Scientist: The target is N-succinyldiaminopimelate aminotransferase from Actinomycetota: MGDDQHVVEQRARYQARRKVLREALLGAGFRIDHSEAGLYLWATRDEDAWDTAAWLASLGILAAPGTFYGPTGNRHVRMALTATDERIAAAASRLAG

The starting binder is an 81-residue minibinder: NSIEELENLQKKGFEILGDKAIILPPEKPKEEDSEEEKRRKRRERRIVKVTIKIFKLMKAKKEDNIDELRDAVNELKSLIQ

Predicted structure:
């Protein structure tokens, strides 16, 4: 059980990042599906995935168009939570603004 | 077709970047980084910048951007190699 503290701390960091980014995405008009999938958020604004990715890119946020992950992703983007806390907060600020 | 080829190329770029949310500009190489780490950071930063340029050029859909789009796509190809 020597690593239980590190696992708890790491999980808490990802949970905090998820909350920050999820709230910003919801405020920007996204719906979040499969938000419980570990290291990423699966999000949609009910538009073409490539248009959503381009809009996010205009804010300096790079998200993968969901088409990479199958036909059910045609209107989704996948955003990873592996970036630093600072970068996640910056993304949230840009989505709000 | 050429659109499908571009999409596959961009998919490979995202695979190199990993499943990370990337905020521009990406982290610059640090002086204390190893030479291998500096090369990796430079490559990743350029992949992000070129991908953003491609998204913007595709959104604009202007004929006068065709040469610029071609150049950006070729740069992305070379970065992925």
């Amino acid at each position: 059980m020597g690593d239980d503290q590190h696992v708890v701390e790491q999980r808490a960091r990802y949970q905090a990042r998820r909350k920050v980014l999820r709230e910003a995405l919801l405020g920007a008009g996204f719906r979040i599906d499969h938000s419980e999938a570990g290291l990423y958020l699966w999000a949609t604004r009910d538009e073409d995935a490539w248009d959503t990715a381009a809009w996010l890119a205009s804010l300096g946020i790079l998200a993968a168009p969901g088409t990479f992950y199958g036909p059910t992703g045609n209107r989704h983007v996948r955003m990873a939570l592996t970036a630093t806390d600072e970068r996640i907060a910056a993304a949230a600020s840009r989505l709000a603004g | 077709n050429s659109i499908e080829e571009l999409e596959n190329l961009q998919k490979k770029g995202f695979e190199i970047l990993g499943d990370k949310a990337i905020i521009l500009p990406p982290e610059k190489p640090k002086e204390e980084d190893s030479e291998e780490e500096k090369r990796r950071k430079r490559r990743e930063r350029r992949i992000v910048k070129v991908t953003i340029k491609i998204f913007k050029l595709m959104k604009a859909k202007k004929e006068d951007n065709i040469d610029e789009l071609r150049d950006a796509v070729n740069e992305l190809k070379s970065l992925i190699q």

Where do they meet?

Colleague: The binder's first helix lies against target W50 and F68, with binder F14 also reaching target L62 through P65. The following loop runs past target G60, T82, R87 and A91. In the second helix, binder F55 rests against target W50, A53, A54, A57 and L62. All structures and outcomes here are computed predictions, with no experimental measurements behind them.

Scientist: Where does the binder substitution A21G land relative to the starting design?

Colleague: Below it, in the prediction. Binder A21, in the loop, only grazes target L62. Glycine brushes target R78 and A80 too, but binder T51 loses its contact with target L62. Removing the methyl group may loosen the loop in this setting. The start remains the running best.

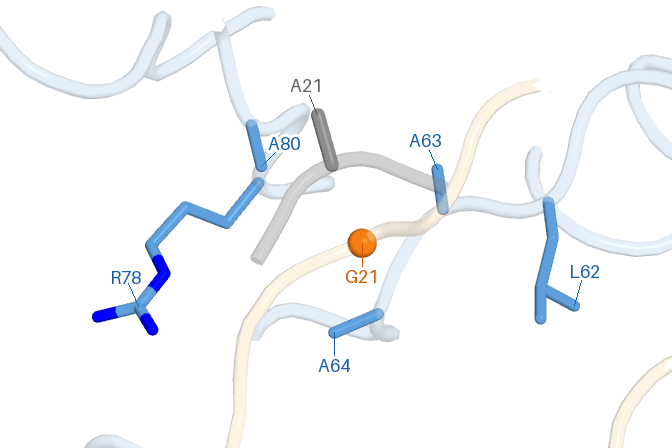
A21G near target L62, R78 and A80, with the old side chain gray, the new one orange and target residues blue. Here and below, any dashes link polar atoms that lie close in one sampled model; some don't hold up in repeat predictions, and the text doesn't count them.

Scientist: Suppose A21I/I23R were introduced. What would happen to binding?

Colleague: It would probably weaken a great deal. Binder A21 has little contact, while I23 lies against target R87 and A91. The variant has no reliable modelled placement, so there are no new contacts to compare. Isoleucine could crowd the loop, or the new arginine could repel target R87.

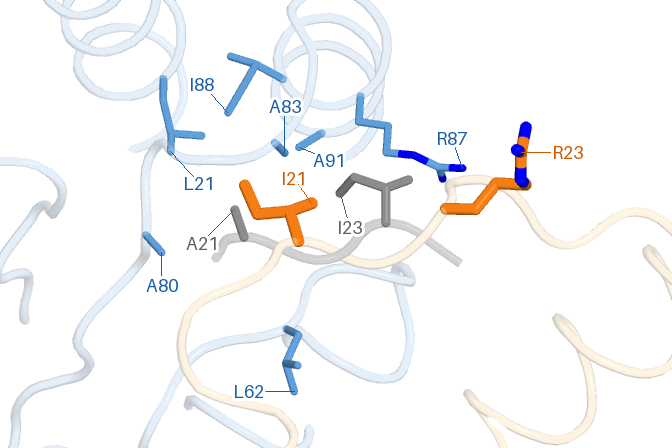
A21I/I23R with target L62, A80, A83, R87 and A91.

Scientist: Assuming G13L/F14K were built, would it beat the running best?

Colleague: Most likely, yes, and by a wide margin. In the first helix, binder G13 has no steady contact, whereas leucine reaches target W50 and F68. K14 gives up phenylalanine's contacts with target L62 through P65, but stays against F68 and hydrogen-bonds to its backbone. The binder shifts, bringing its I22 against target L62 and its E44 into a salt bridge with target R87. Leucine plausibly covers exposed aromatic surface and steadies the helix, though neither substitution is isolated. This becomes the running best.

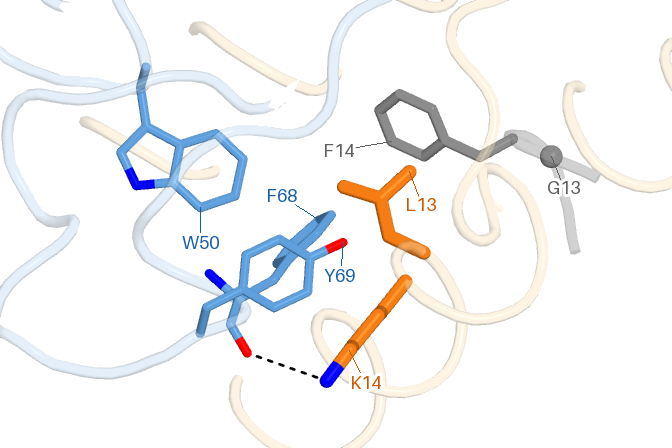
G13L/F14K with target W50, F68 and Y69.

Scientist: Does L13P/L24K do anything to binding at all?

Colleague: Yes, it is predicted to weaken it severely. Binder L13 touches target W50 and F68, and the backbone of loop residue L24 hydrogen-bonds to target G60 and R94. The variant finds no dependable position on the target. Proline tends to break helices, and lysine adds positive charge near target arginines, so either could be responsible.

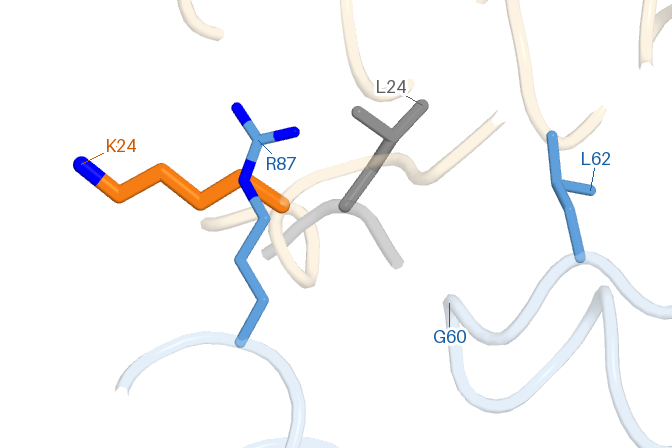
The L24K substitution with target G60, L62 and R87.

Scientist: Where does L13E/L17I land relative to the running best?

Colleague: Far below it, as modelled. Binder E13 keeps target F68 but loses W50. Along the same helix, binder L17 touches target F68, whereas isoleucine only skims target A63 and A64. Both changes reduce contact with the aromatic rings, which may explain the drop.

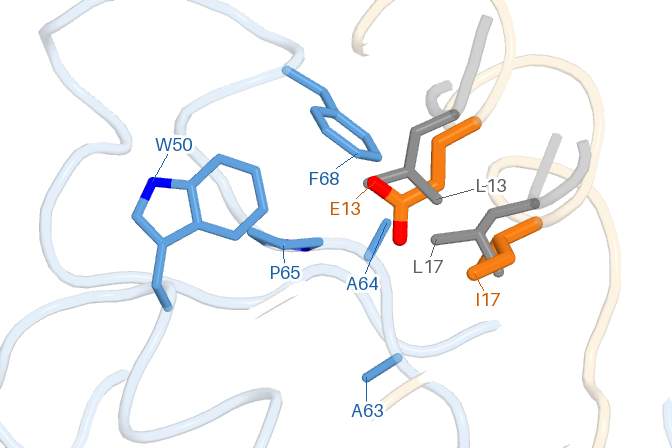
L13E/L17I with target W50, A63, A64 and F68.

Scientist: Suppose the next trial introduces D19E/K59A. What happens to binding?

Colleague: It would probably weaken. In the loop, binder D19 forms a salt bridge with target R78, but the longer glutamate finds no steady partner. In the second helix, binder K59 lies along target D48, W50 and D51, pairing with D51's charge, while alanine keeps only W50. Binder I23 also loses target R87 and A91. Binder K61 gains a salt bridge with target D48, apparently too little to compensate.

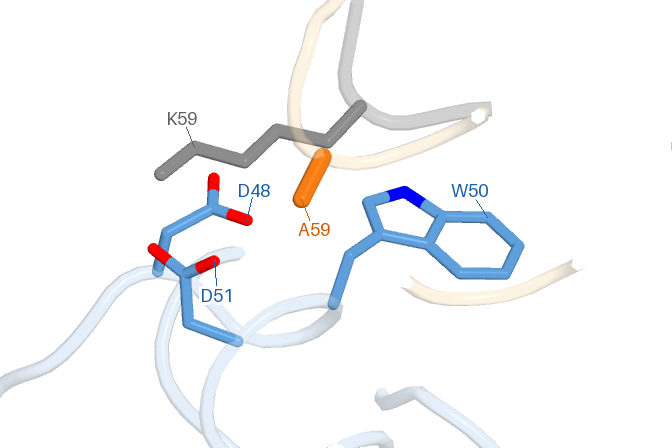
The K59A substitution with target D48, W50 and D51.

Scientist: Would K14E/F55Q, if built, beat the running best?

Colleague: Probably not; it would fall far short. Binder E14 still touches target F68 but cannot donate lysine's hydrogen bond to its backbone. Binder F55 sits against target W50, A53, A54 and P65. Glutamine loses P65, though it adds a hydrogen bond to the backbone of A54. A polar amide may suit this nonpolar patch poorly, but the two effects cannot be separated.

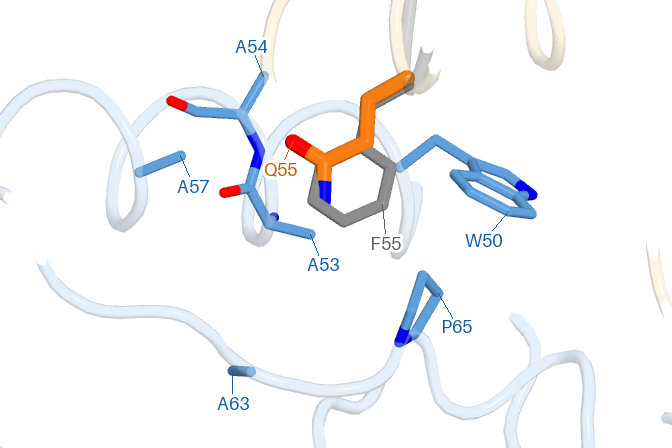
The F55Q substitution with target W50, A53, A54 and P65.

Scientist: Does K20L do anything to binding?

Colleague: Not really, it is predicted to be neutral. Binder K20, in the loop, makes glancing contact with target L62, A80 and T82, and leucine just brushes A80. Neither side chain seems to contribute much, and K20 stays.

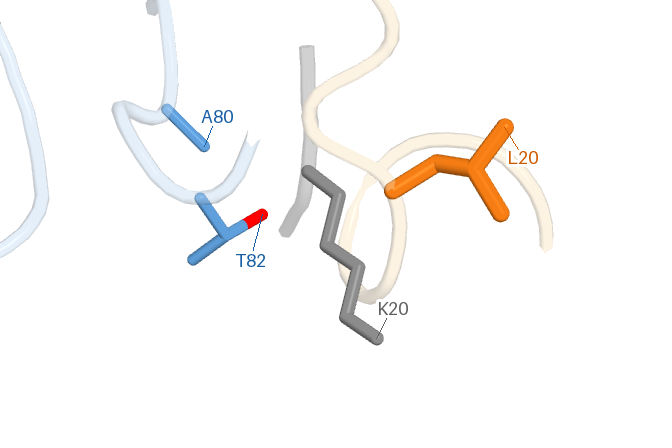
K20L with target A80 and T82.

Scientist: Where does L13N/L17A land against the running best?

Colleague: The prediction puts it far below. Both binder leucines touch target F68, and L13 also meets target W50. With polar asparagine and small alanine, no convincing complex emerges. The likely cost is the nonpolar face they provide together.

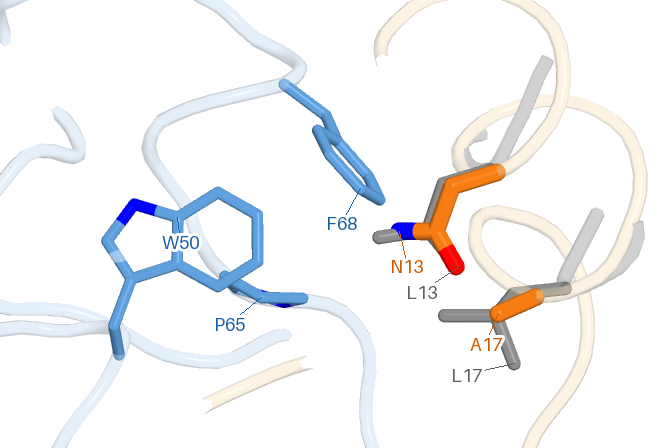
L13N/L17A with target W50, P65 and F68.

Scientist: Suppose F55K were introduced alone. What would happen?

Colleague: Binding would probably weaken sharply. Lysine keeps target W50 and A54 but loses phenylalanine's contacts with A53 and P65. Binder L13 also comes away from target W50, despite new backbone hydrogen bonds from binder G18 to target Y69 and R78. This trial isolates position 55, and suggests that a flexible, charged chain cannot replace a broad nonpolar ring there.

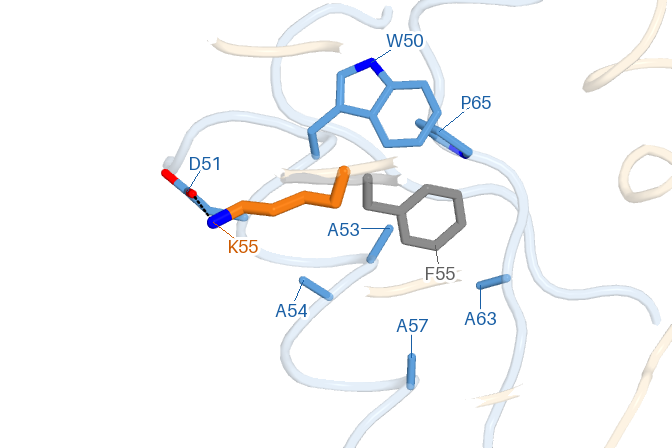
F55K with target W50, A53, A54 and P65.

Scientist: Assuming K14W were built, would it beat the running best?

Colleague: Probably not; they would be even. Tryptophan spreads over target A64, F68, Y69 and R78, but lysine's hydrogen bond goes, and binder Q10 and L13 lose target F68. Gains and losses may cancel, so that hydrogen bond looks replaceable. K14 stays.

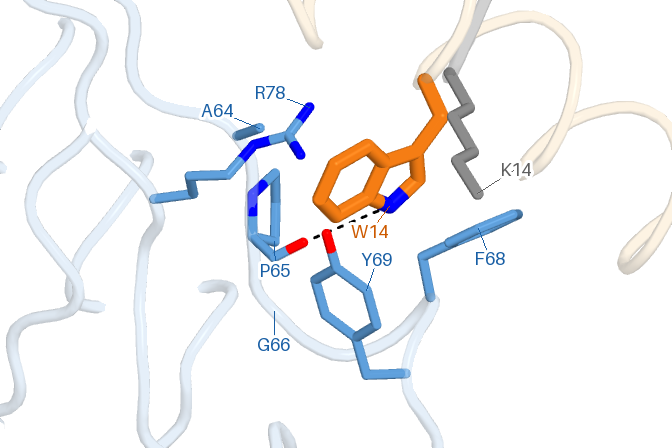
K14W with target A64, F68, Y69 and R78.

Scientist: Does K14L/I23L change binding at all?

Colleague: Not really, according to the prediction. Binder L14 touches target F68 and Y69 without the hydrogen bond. Binder L23 keeps isoleucine's contacts with target A83, R87, I88 and A91, and adds I61. The salt bridge from binder D19 to target R78 disappears. The pair seems tolerated, but is not carried forward.

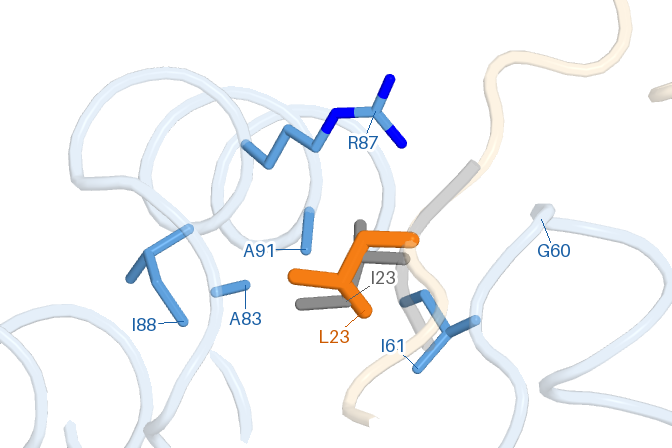
The I23L substitution with target I61, A83, R87, I88 and A91.

Scientist: Where does I23V land relative to the running best?

Colleague: On par, as computed. The shorter valine loses target A83 and I88 but keeps R87 and A91, along with the hydrogen bond from its own backbone to R87. That retained grip may be enough. I23 stays.

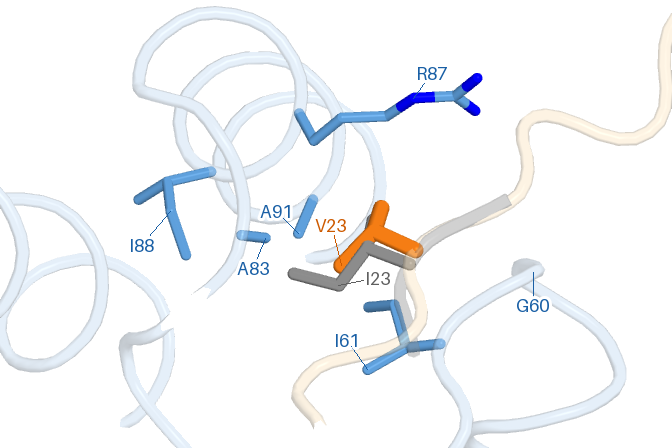
I23V with target A83, R87, I88 and A91.

Scientist: Suppose Q10E were introduced. What would happen to binding?

Colleague: It would likely improve. Glutamine and glutamate both touch target F68 from the first helix. Elsewhere, binder L17 gains target L62, and binder A21 gains target A83 and a backbone hydrogen bond to T82, while binder E44 loses its salt bridge with target R87. The contacts at position 10 do not explain the gain. This is the new running best.

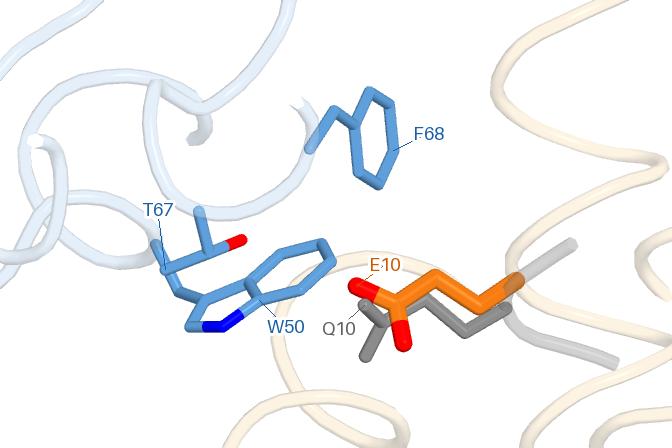
Q10E with target W50, T67 and F68.

Scientist: Would M58T, if built, beat the running best?

Colleague: Probably not; it would fall short. Both side chains touch target W50 from the second helix, but binder E10 loses target F68. Threonine is shorter, more polar and less suited to helices, so it may support this part of the interface less well.

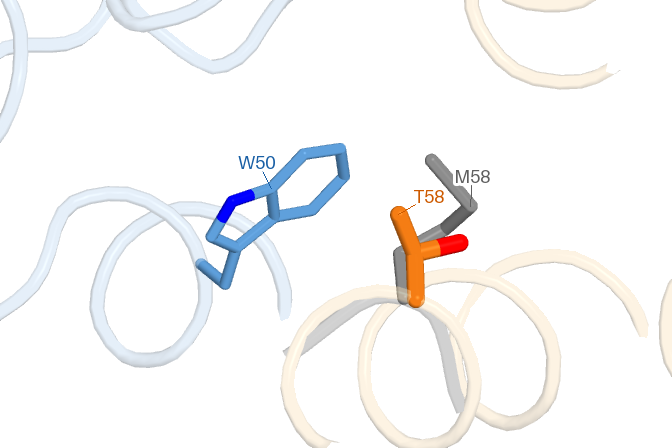
M58T with target W50.

Scientist: Does A21G/P26L do anything to binding?

Colleague: Yes, it is predicted to strengthen it. Binder A21 touches target A80 and A83 and hydrogen-bonds to T82, whereas glycine only grazes them. The backbone of binder K20 takes over the bond to T82. At binder position 26, proline's contact with target R94 gives way to leucine's with G60. Binder L24 also settles against target G60, while binder I52 loses target A57. A freer loop may seat better. A21G alone is predicted to hurt the starting design, but the background differs, so neither substitution gets sole credit. Both are kept.

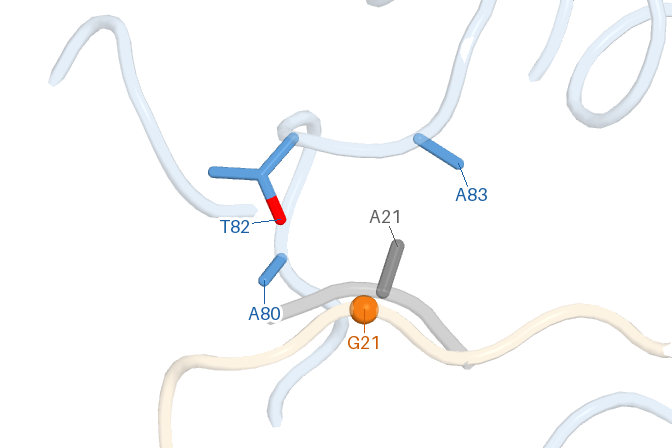
The A21G substitution with target A80, T82 and A83.

Scientist: Which design comes out best overall?

Colleague: That one, carrying Q10E/G13L/F14K/A21G/P26L. It is predicted to bind far better than the start, with a confidently modelled interface. Its sequence is: NSIEELENLEKKLKEILGDKGIILPLEKPKEEDSEEEKRRKRRERRIVKVTIKIFKLMKAKKEDNIDELRDAVNELKSLIQ

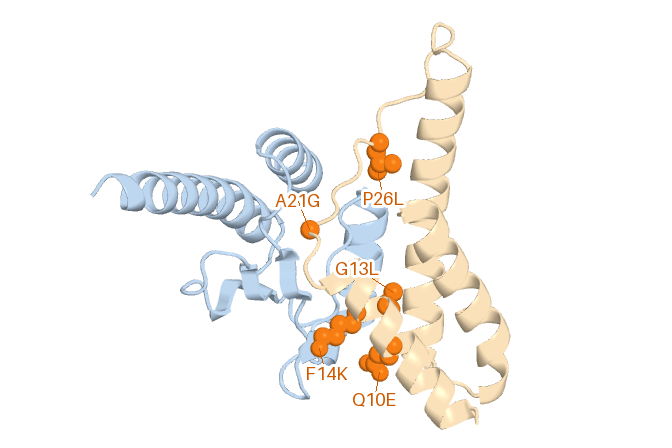
The whole final complex, with the target pale blue, the binder pale orange and side chains that differ from the start as orange spheres.

Scientist: So what does this target want from a binder?

Colleague: The predictions favor nonpolar cover around target W50, F68 and L62, supplied by binder L13, L17, F55 and M58. Glutamate is preferred over glutamine at binder position 10, while position 14 accepts lysine, tryptophan or probably leucine.

They also favor a loop whose backbone hydrogen-bonds to target G60, L62, T82, R87 and R94, with a medium-sized nonpolar side chain at binder position 23, and G21 together with L26. Binder D19 and K59 supply charges matching target R78 and D51, though their individual worth is uncertain.

The clearest things to avoid are lysine at binder position 55 and threonine at 58. Judging from paired substitutions, the predictions also disfavor polar residues or proline at 13, alanine or isoleucine at 17, and positive charge at 23 or 24, near the target's arginines.